The target is an actinomycete protein containing an HxlR-type helix-turn-helix domain. Its site spans helices, strands and loops, mixing charged side chains, mostly basic, with exposed nonpolar ones.

Target sequence: MSAYAARFLSVPAVLKTHKWSALAIGAMEEGPQRFGALQRRPEGVSPKVLTSTLRRLEEKGFVDRTVYPAVPLHVEYSLTDLGRSVAQPLAHLRLWVENHVDEIAQA

The binder is an antibody Fv, numbered sequentially along each chain. Its residues are marked VH or VL, and unmarked residues belong to the target.

Starting design: VH: QITLKESGPTLVKPTQTLTLTCTVSGFSLTEYSVHWIRQPPGKALEWLGVIGGTGYTDYNAAFMSRLTITKDNSKNQVVLTMNNMDPVDTATYYCARDYQDNLILEYWGQGTLVTVSS VL: DIQMTQSPSSLSASVGDRVTITCKASQDIGKYLAWYQQKPGKAPKLLIYDASNLQTGVPDRFSGSGYGTDFTFTISSLQPEDIATYFCQQDYSDPDTFGQGTKLEIK

Backbone model:
């Protein structure tokens, strides 16, 4: 398998296997968000799952974590240029899934 | 002004259920997660679990079969329930508040020693 | 679970000495390591988060460094009030795990 094919398959698989990744990217399209705001948007996400999701997105270059050294600490999450560029493909995939959910569930 | 305080029994018999209450002040339980951590005498700290602002929980797999964390936001209370206590569960139990995003344990209660013996 | 191994387990030093404590993770944890101070009979106090960031209100004689698996905690000039047990914590992977601690005493 070529290096191009391996990279091509690995990025969509990571984003597809973690539903919280797509939801978090969607929530950040409006601008920088604090953790609590992100947690309240995706229904049912636990603190640990959201933390691991944001770390994965940061490690992959989709999200920036900015720490403002204040009392108390102020931390914001925002999309990188790469993160914004992937938001549209993810939105289109989400729409496609939503439009075909009955066919997928019965396959 | 941010405080957490653990309260509950200091002596529990084997097989009994432990219930500890963490009373918080200076922050809203709807905005911050609260963790439970314990420290057996002379041993390392052990993370037990967390309850988030939305009420969703995560538990350490080693304890999840007998551990429940609940809260009452209006009473500023977080409750740890641990079933089937054993002498190896003797430890100082702490509640702590994280700084929301890295689960960094920024503020800790004073801790309460729970002894499990016949 | 990720094991955290501290070295040394105990240390005796004089006021004004430079003190170094290390923490080794059993797998790559990136920057996700914190250092705590615990005085006898007291709750732990956070000193350093994300391997190297000093918590607000902590004296600058404390510092941390490292990435991946090897981390170092340093007190540049030991003070009498620094008598305590120091330990590291990883929060990269569930469950969070802690080092066994290093007991620091003054001669």

At the outset, CDR-H2 lies against Q39, R40 and the stretch from G44 to K48. CDR-H3 reaches F35, R65 and Y77, while VL meets K48, R55, E58 and R65. Both chains touch L73. All structures and binding effects described here are computed predictions, and none has been measured. Each mutant is compared with the parent sequence, the best design at that point, and its mutations are carried forward only where stated.

## VH D58E

Given VH D58E, the model expects greatly diminished binding. The CDR-H2 aspartate hydrogen-bonds to S46 and the backbone of K48, and also rests against that lysine. The mutant has no reliable pose. Since glutamate keeps the charge, its extra methylene probably carries the carboxylate past these closely spaced partners.

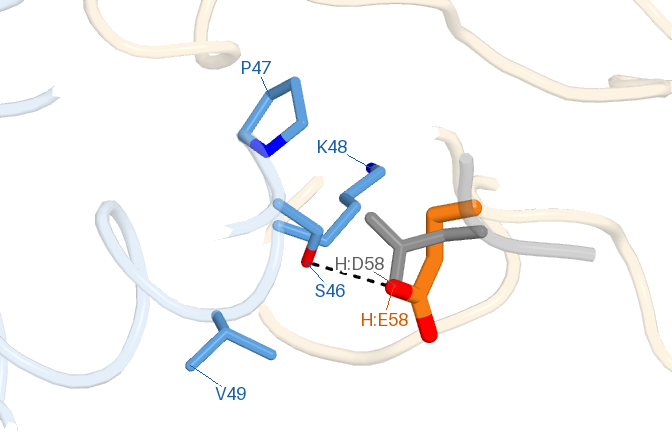
VH D58E beside S46, P47, K48 and V49, with the old side chain gray, the new one orange and target residues blue. Here and below, any dashes link polar atoms that lie close in one sampled model; the discussion ignores those that don't recur across predictions.

## VH L103D

Carrying VH L103D, the binder is predicted to engage the target less readily. The CDR-H3 leucine lies against K48. An aspartate might pair with that lysine, but no dependable structure emerges. In this parent, the attraction may not repay the loss of nonpolar contact and the cost of dehydrating a carboxylate.

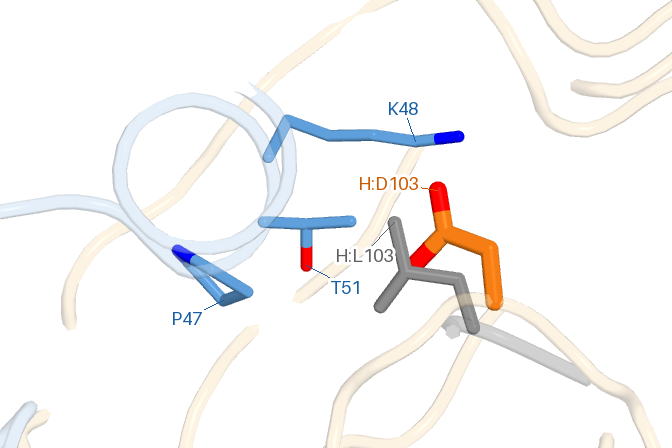
VH L103D laid onto the parent's pose, with P47, K48 and T51.

## VH D101W

Versus the parent sequence, VH D101W is computed to bind far worse. This CDR-H3 aspartate forms a salt bridge with R65, hydrogen-bonds to Y77 and, through its backbone, to T51, and fits against F35 and V75. The mutant cannot be placed confidently, but tryptophan lacks the charge and is probably too bulky here.

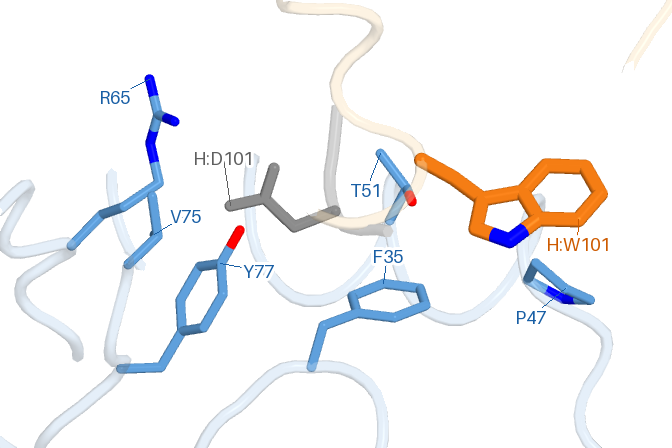
VH D101W among F35, P47, T51, R65, V75 and Y77.

## VH D58E/VL D50E

In the modelled complex, VH D58E/VL D50E binds less favorably than the parent sequence. Two acids are lengthened, one facing S46 and K48, the other pairing with R65 from CDR-L2. The penalty is milder than for VH D58E alone, a difference that the uncertain pose leaves unexplained.

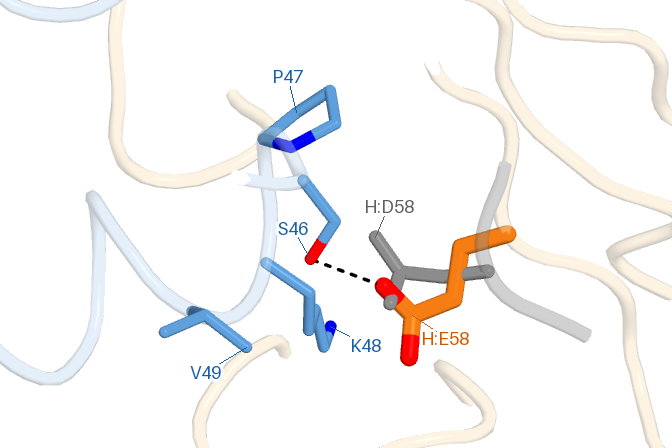
VH D58E in the double mutant, with S46, P47, K48 and V49.

## VH V50D

For VH V50D, the predicted consequence is that binding worsens sharply. The CDR-H2 valine meets the ring of P47, a match between two nonpolar surfaces. The new contacts are unresolved, but proline offers a carboxylate no hydrogen-bond donor, so burying a charge against it is likely to be costly.

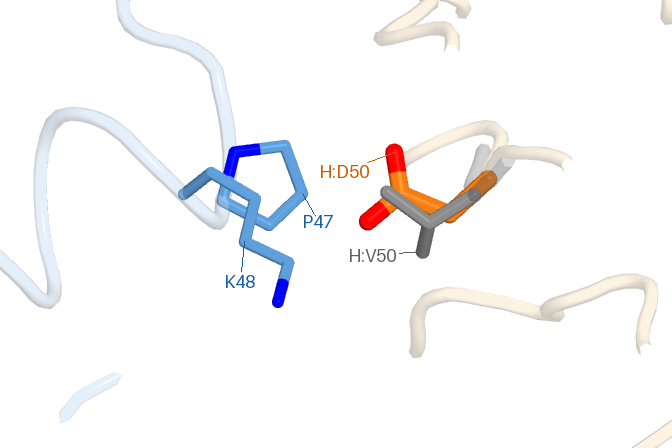
VH V50D laid onto the parent's pose, with P47 and K48.

## VH G53F

Mutant VH G53F behaves in the model as a severely compromised binder. The CDR-H2 glycine only grazes Q39, and the mutant yields no trustworthy arrangement. A residue with little contact can still matter: glycine may allow a close approach or a backbone turn that phenylalanine cannot.

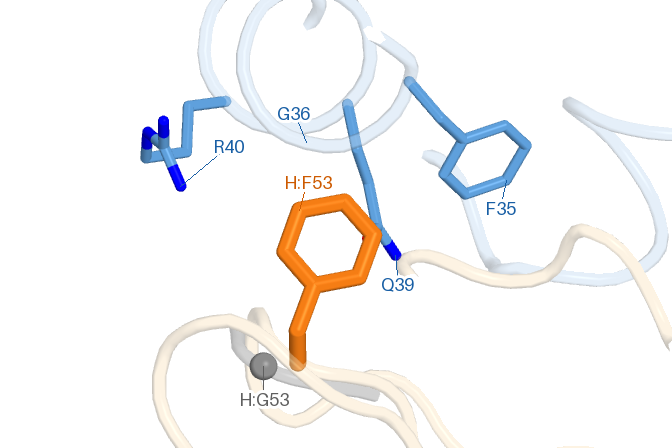
VH G53F laid onto the parent's pose, with F35, G36, Q39 and R40.

## VH T57Y/VH Q100M

Given VH T57Y/VH Q100M, expected binding is essentially unaltered. The CDR-H2 threonine brushes S46 and the CDR-H3 glutamine brushes F35. Their replacements add only marginal contact with P47 and R34, respectively. Elsewhere, VL Y92 gains a hydrogen bond to E59, but VL D28 comes near that same acid and VH D101 loses its packing against F35. These changes may roughly cancel.

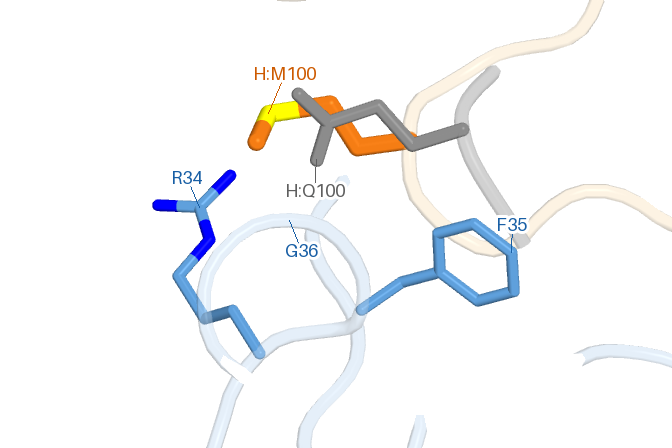
VH Q100M beside R34, F35 and G36.

## VH G52K

Bearing VH G52K, the binder is predicted to engage the target much less readily. This CDR-H2 glycine sits just within reach of Q39 and P47. No reliable pose is found with lysine, whose length and positive charge could both be liabilities near a largely basic surface.

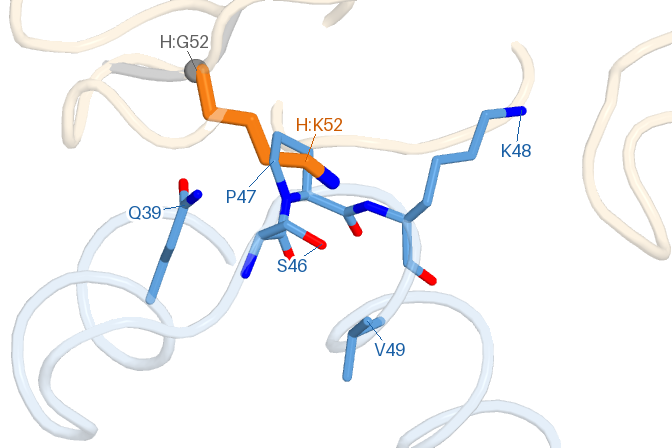
VH G52K laid onto the parent's pose, with Q39, S46, P47, K48 and V49.

## VH G52S

Versus the parent sequence, VH G52S binds far worse in the model. Its contacts near Q39 and P47 cannot be assigned. Because serine is small and neutral, charge alone seems not to explain the lysine result. The position more likely needs glycine's backbone freedom or its lack of a side chain.

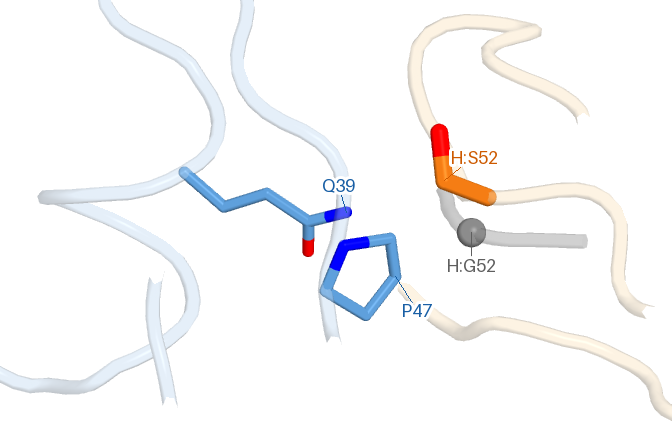
VH G52S beside Q39 and P47.

## VL G30R

In the computed complex, VL G30R binds more favorably than the parent sequence. The CDR-L1 glycine has no consistent target contact, whereas arginine reaches E59 and forms a salt bridge. A long cation suits this acidic corner of the site, and the new pair apparently outweighs the loss of the hydrogen bond from VL Y32 to E58. The mutation is carried forward.

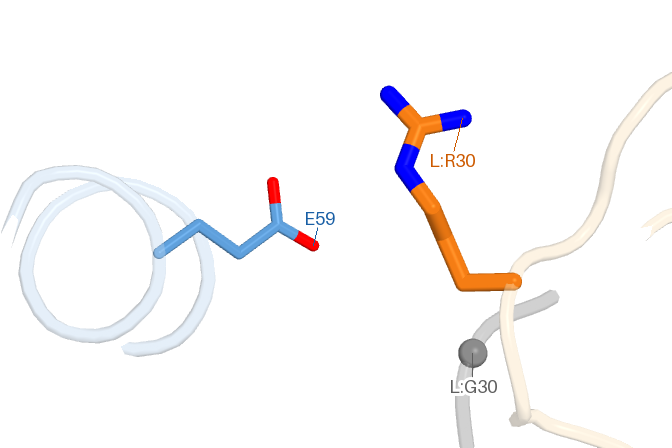
VL G30R beside E59.

## VL D91Y

With VL D91Y, the predicted consequence is weaker binding. The CDR-L3 aspartate holds R55 through both a backbone hydrogen bond and a salt bridge. Tyrosine retains only the backbone bond, which suggests that the charge makes a contribution an aromatic ring does not replace.

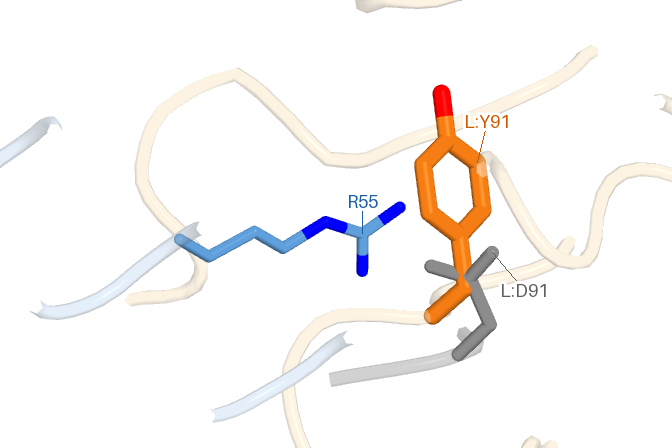
VL D91Y beside R55.

## VH G52L

Mutant VH G52L is modelled as a much poorer binder. The glycine's light contact with Q39 and P47 gives way to an undetermined pose. Basic, small polar and hydrophobic replacements all carry large penalties, pointing to a constraint of space or loop conformation.

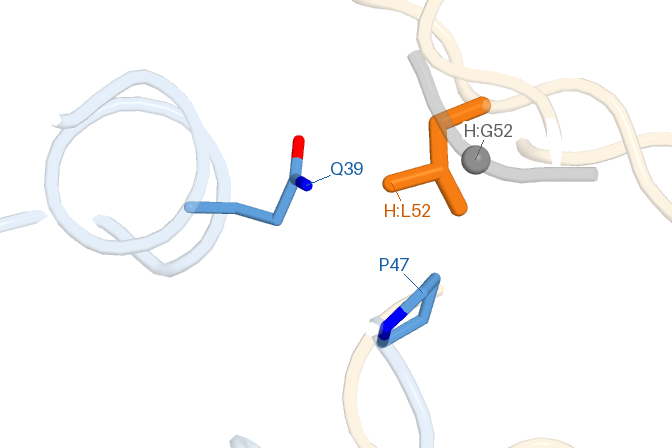
VH G52L beside Q39 and P47.

## VH Y56N/VH Y99V

Given VH Y56N/VH Y99V, the model expects improved binding. In CDR-H2, asparagine keeps the tyrosine's contacts with V45 and S46 but gives up G44. In CDR-H3, valine still meets L73. Nearby, VH Q100 now lies against F35, a contact VH D101 loses, and hydrogen-bonds to the G36 backbone, while VH E106 gains contact with P72.

Smaller side chains may let the loops settle more closely, although neither mutation can be credited separately. Both join VL G30R in the parent sequence.

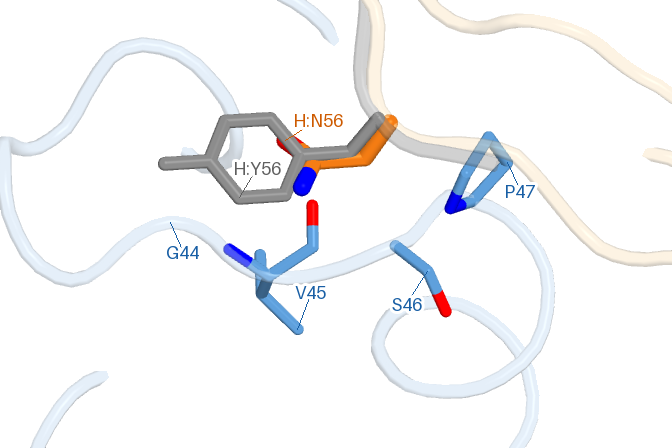
VH Y56N beside G44, V45, S46 and P47.

## VH E31Q

With VH E31Q in place, the binder is predicted to engage the target much as before. This CDR-H1 glutamate pairs with R40 in the starting design, but in the present parent it only skims G36 and R40. Glutamine does the same, so the charge seems to contribute little here. The parent keeps its glutamate.

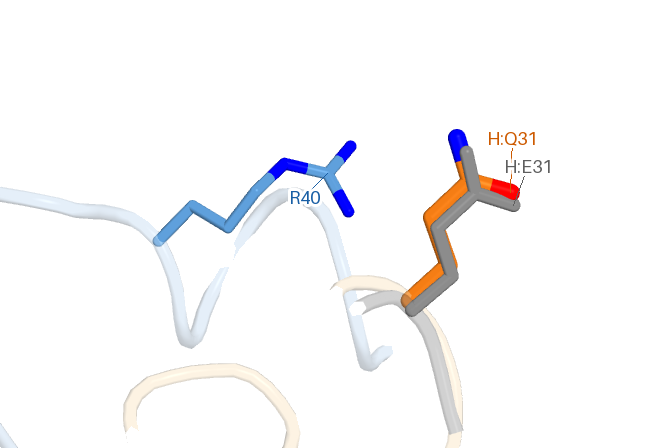
VH E31Q beside R40.

## VH L103D/VL Y92T

Versus the parent sequence, VH L103D/VL Y92T is expected to bind about equally well. The leucine, by now only glancing off R55, becomes an aspartate that forms a salt bridge with K48. In CDR-L3, threonine keeps the tyrosine's faint contact with R55 but not with E59.

VH L103D alone is unfavorable in the starting design, where leucine lies against K48, so there may now be less packing to lose. The second mutation could also account for the difference. Neither is retained.

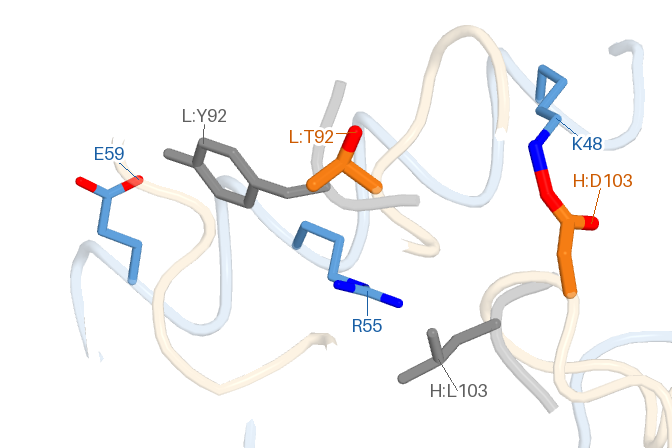
VH L103D/VL Y92T with K48, R55 and E59.

## VH S33F/VH D101Y

In the modelled complex, VH S33F/VH D101Y binds far less favorably than the parent sequence. In CDR-H1, phenylalanine presses against F35, Q39 and P47, which serine scarcely reaches. Tyrosine lies against F35, T51 and R65 but forfeits the aspartate's salt bridge to R65. Also lost are the contacts of VH N56 with S46 and VH Y107 with P72, and the hydrogen bond from VL Y32 to E58, which this parent has regained.

Added bulk apparently disturbs the wider interface. The result agrees with VH D101W, though the penalty cannot be divided between the two mutations.

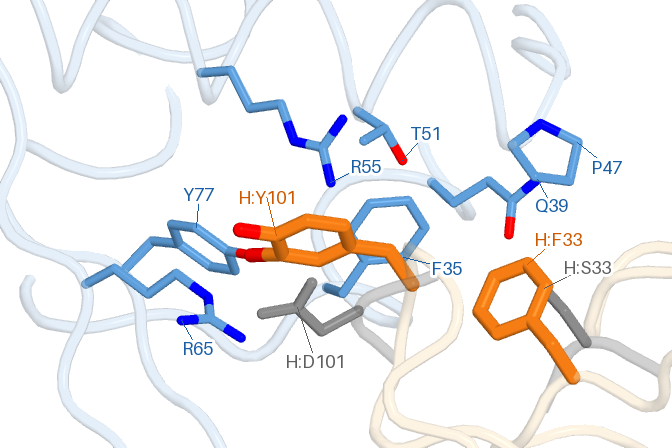
VH S33F/VH D101Y among F35, Q39, P47, T51, R55, R65 and Y77.

## VH E106D

For VH E106D, the computed consequence is that binding worsens. The CDR-H3 glutamate runs along P72 and L73 and hydrogen-bonds to the L73 backbone, whereas aspartate hardly reaches either. VH D101 gains contact with R65, but the links from VH Q100 to G36, VH Y107 to P72 and VL K31 to E58 disappear. With charge conserved, reach is the likely issue, and here the longer acid is preferred.

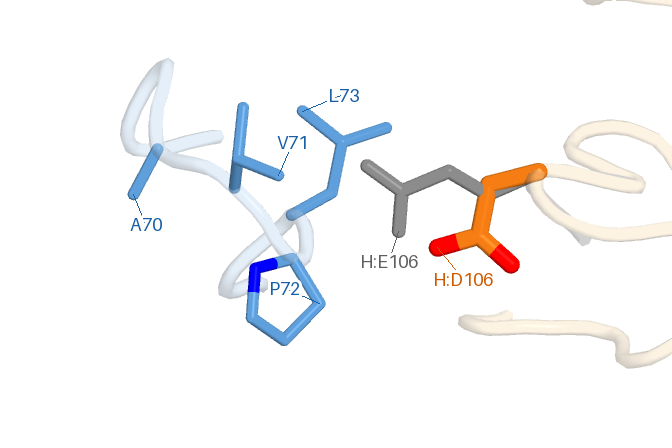
VH E106D beside A70, V71, P72 and L73.

## VH S33N

Mutant VH S33N behaves as an improved binder in the prediction. Serine makes only passing contact with F35, Q39 and P47, while asparagine sits against P47. A modest increase in size plausibly fills a gap without displacing neighboring contacts. The mutation is kept.

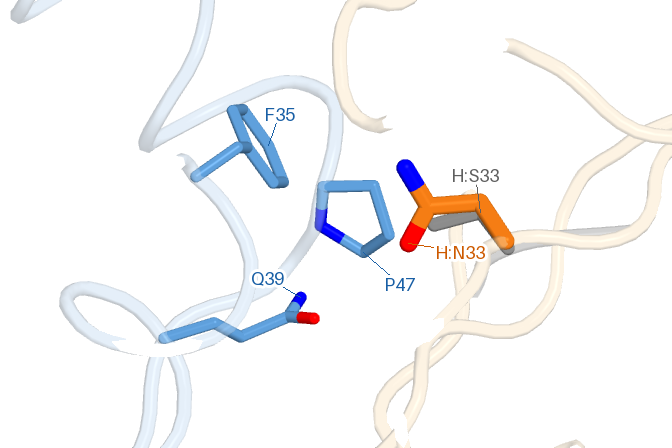
VH S33N beside F35, Q39 and P47.

## What the target asks of a binder

The best design overall is VH S33N/VH Y56N/VH Y99V/VL G30R. It is predicted to bind far better than the start, with moderate confidence in its modelled interface.

Final design: VH: QITLKESGPTLVKPTQTLTLTCTVSGFSLTEYNVHWIRQPPGKALEWLGVIGGTGNTDYNAAFMSRLTITKDNSKNQVVLTMNNMDPVDTATYYCARDVQDNLILEYWGQGTLVTVSS VL: DIQMTQSPSSLSASVGDRVTITCKASQDIRKYLAWYQQKPGKAPKLLIYDASNLQTGVPDRFSGSGYGTDFTFTISSLQPEDIATYFCQQDYSDPDTFGQGTKLEIK

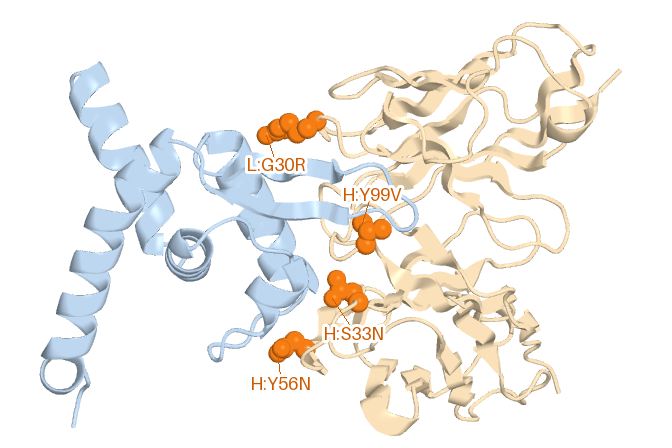
The whole final complex, with the target pale blue, the binder pale orange and side chains that differ from the start as orange spheres.

The predictions favor acids facing the target's basic residues: VH D101 at R55 and R65, VL D50 at R65, VL D91 at R55 and VL D96 at K48. The acidic E58 and E59 call for the reverse, supplied by VL K31 and VL R30. Length matters as well as charge, with the short VH D58 preferred beside S46 and K48 and the longer VH E106 at the L73 backbone.

Around these polar anchors, the models favor compact packing: VH N33 and the nonpolar VH V50 on P47, and, as a pair, VH N56 on V45 and S46 with VH V99 on L73. They argue against replacing VH G52 or VH G53, putting an acid in place of VH V50, or trading the salt bridges of VH D101 and VL D91 for aromatic bulk.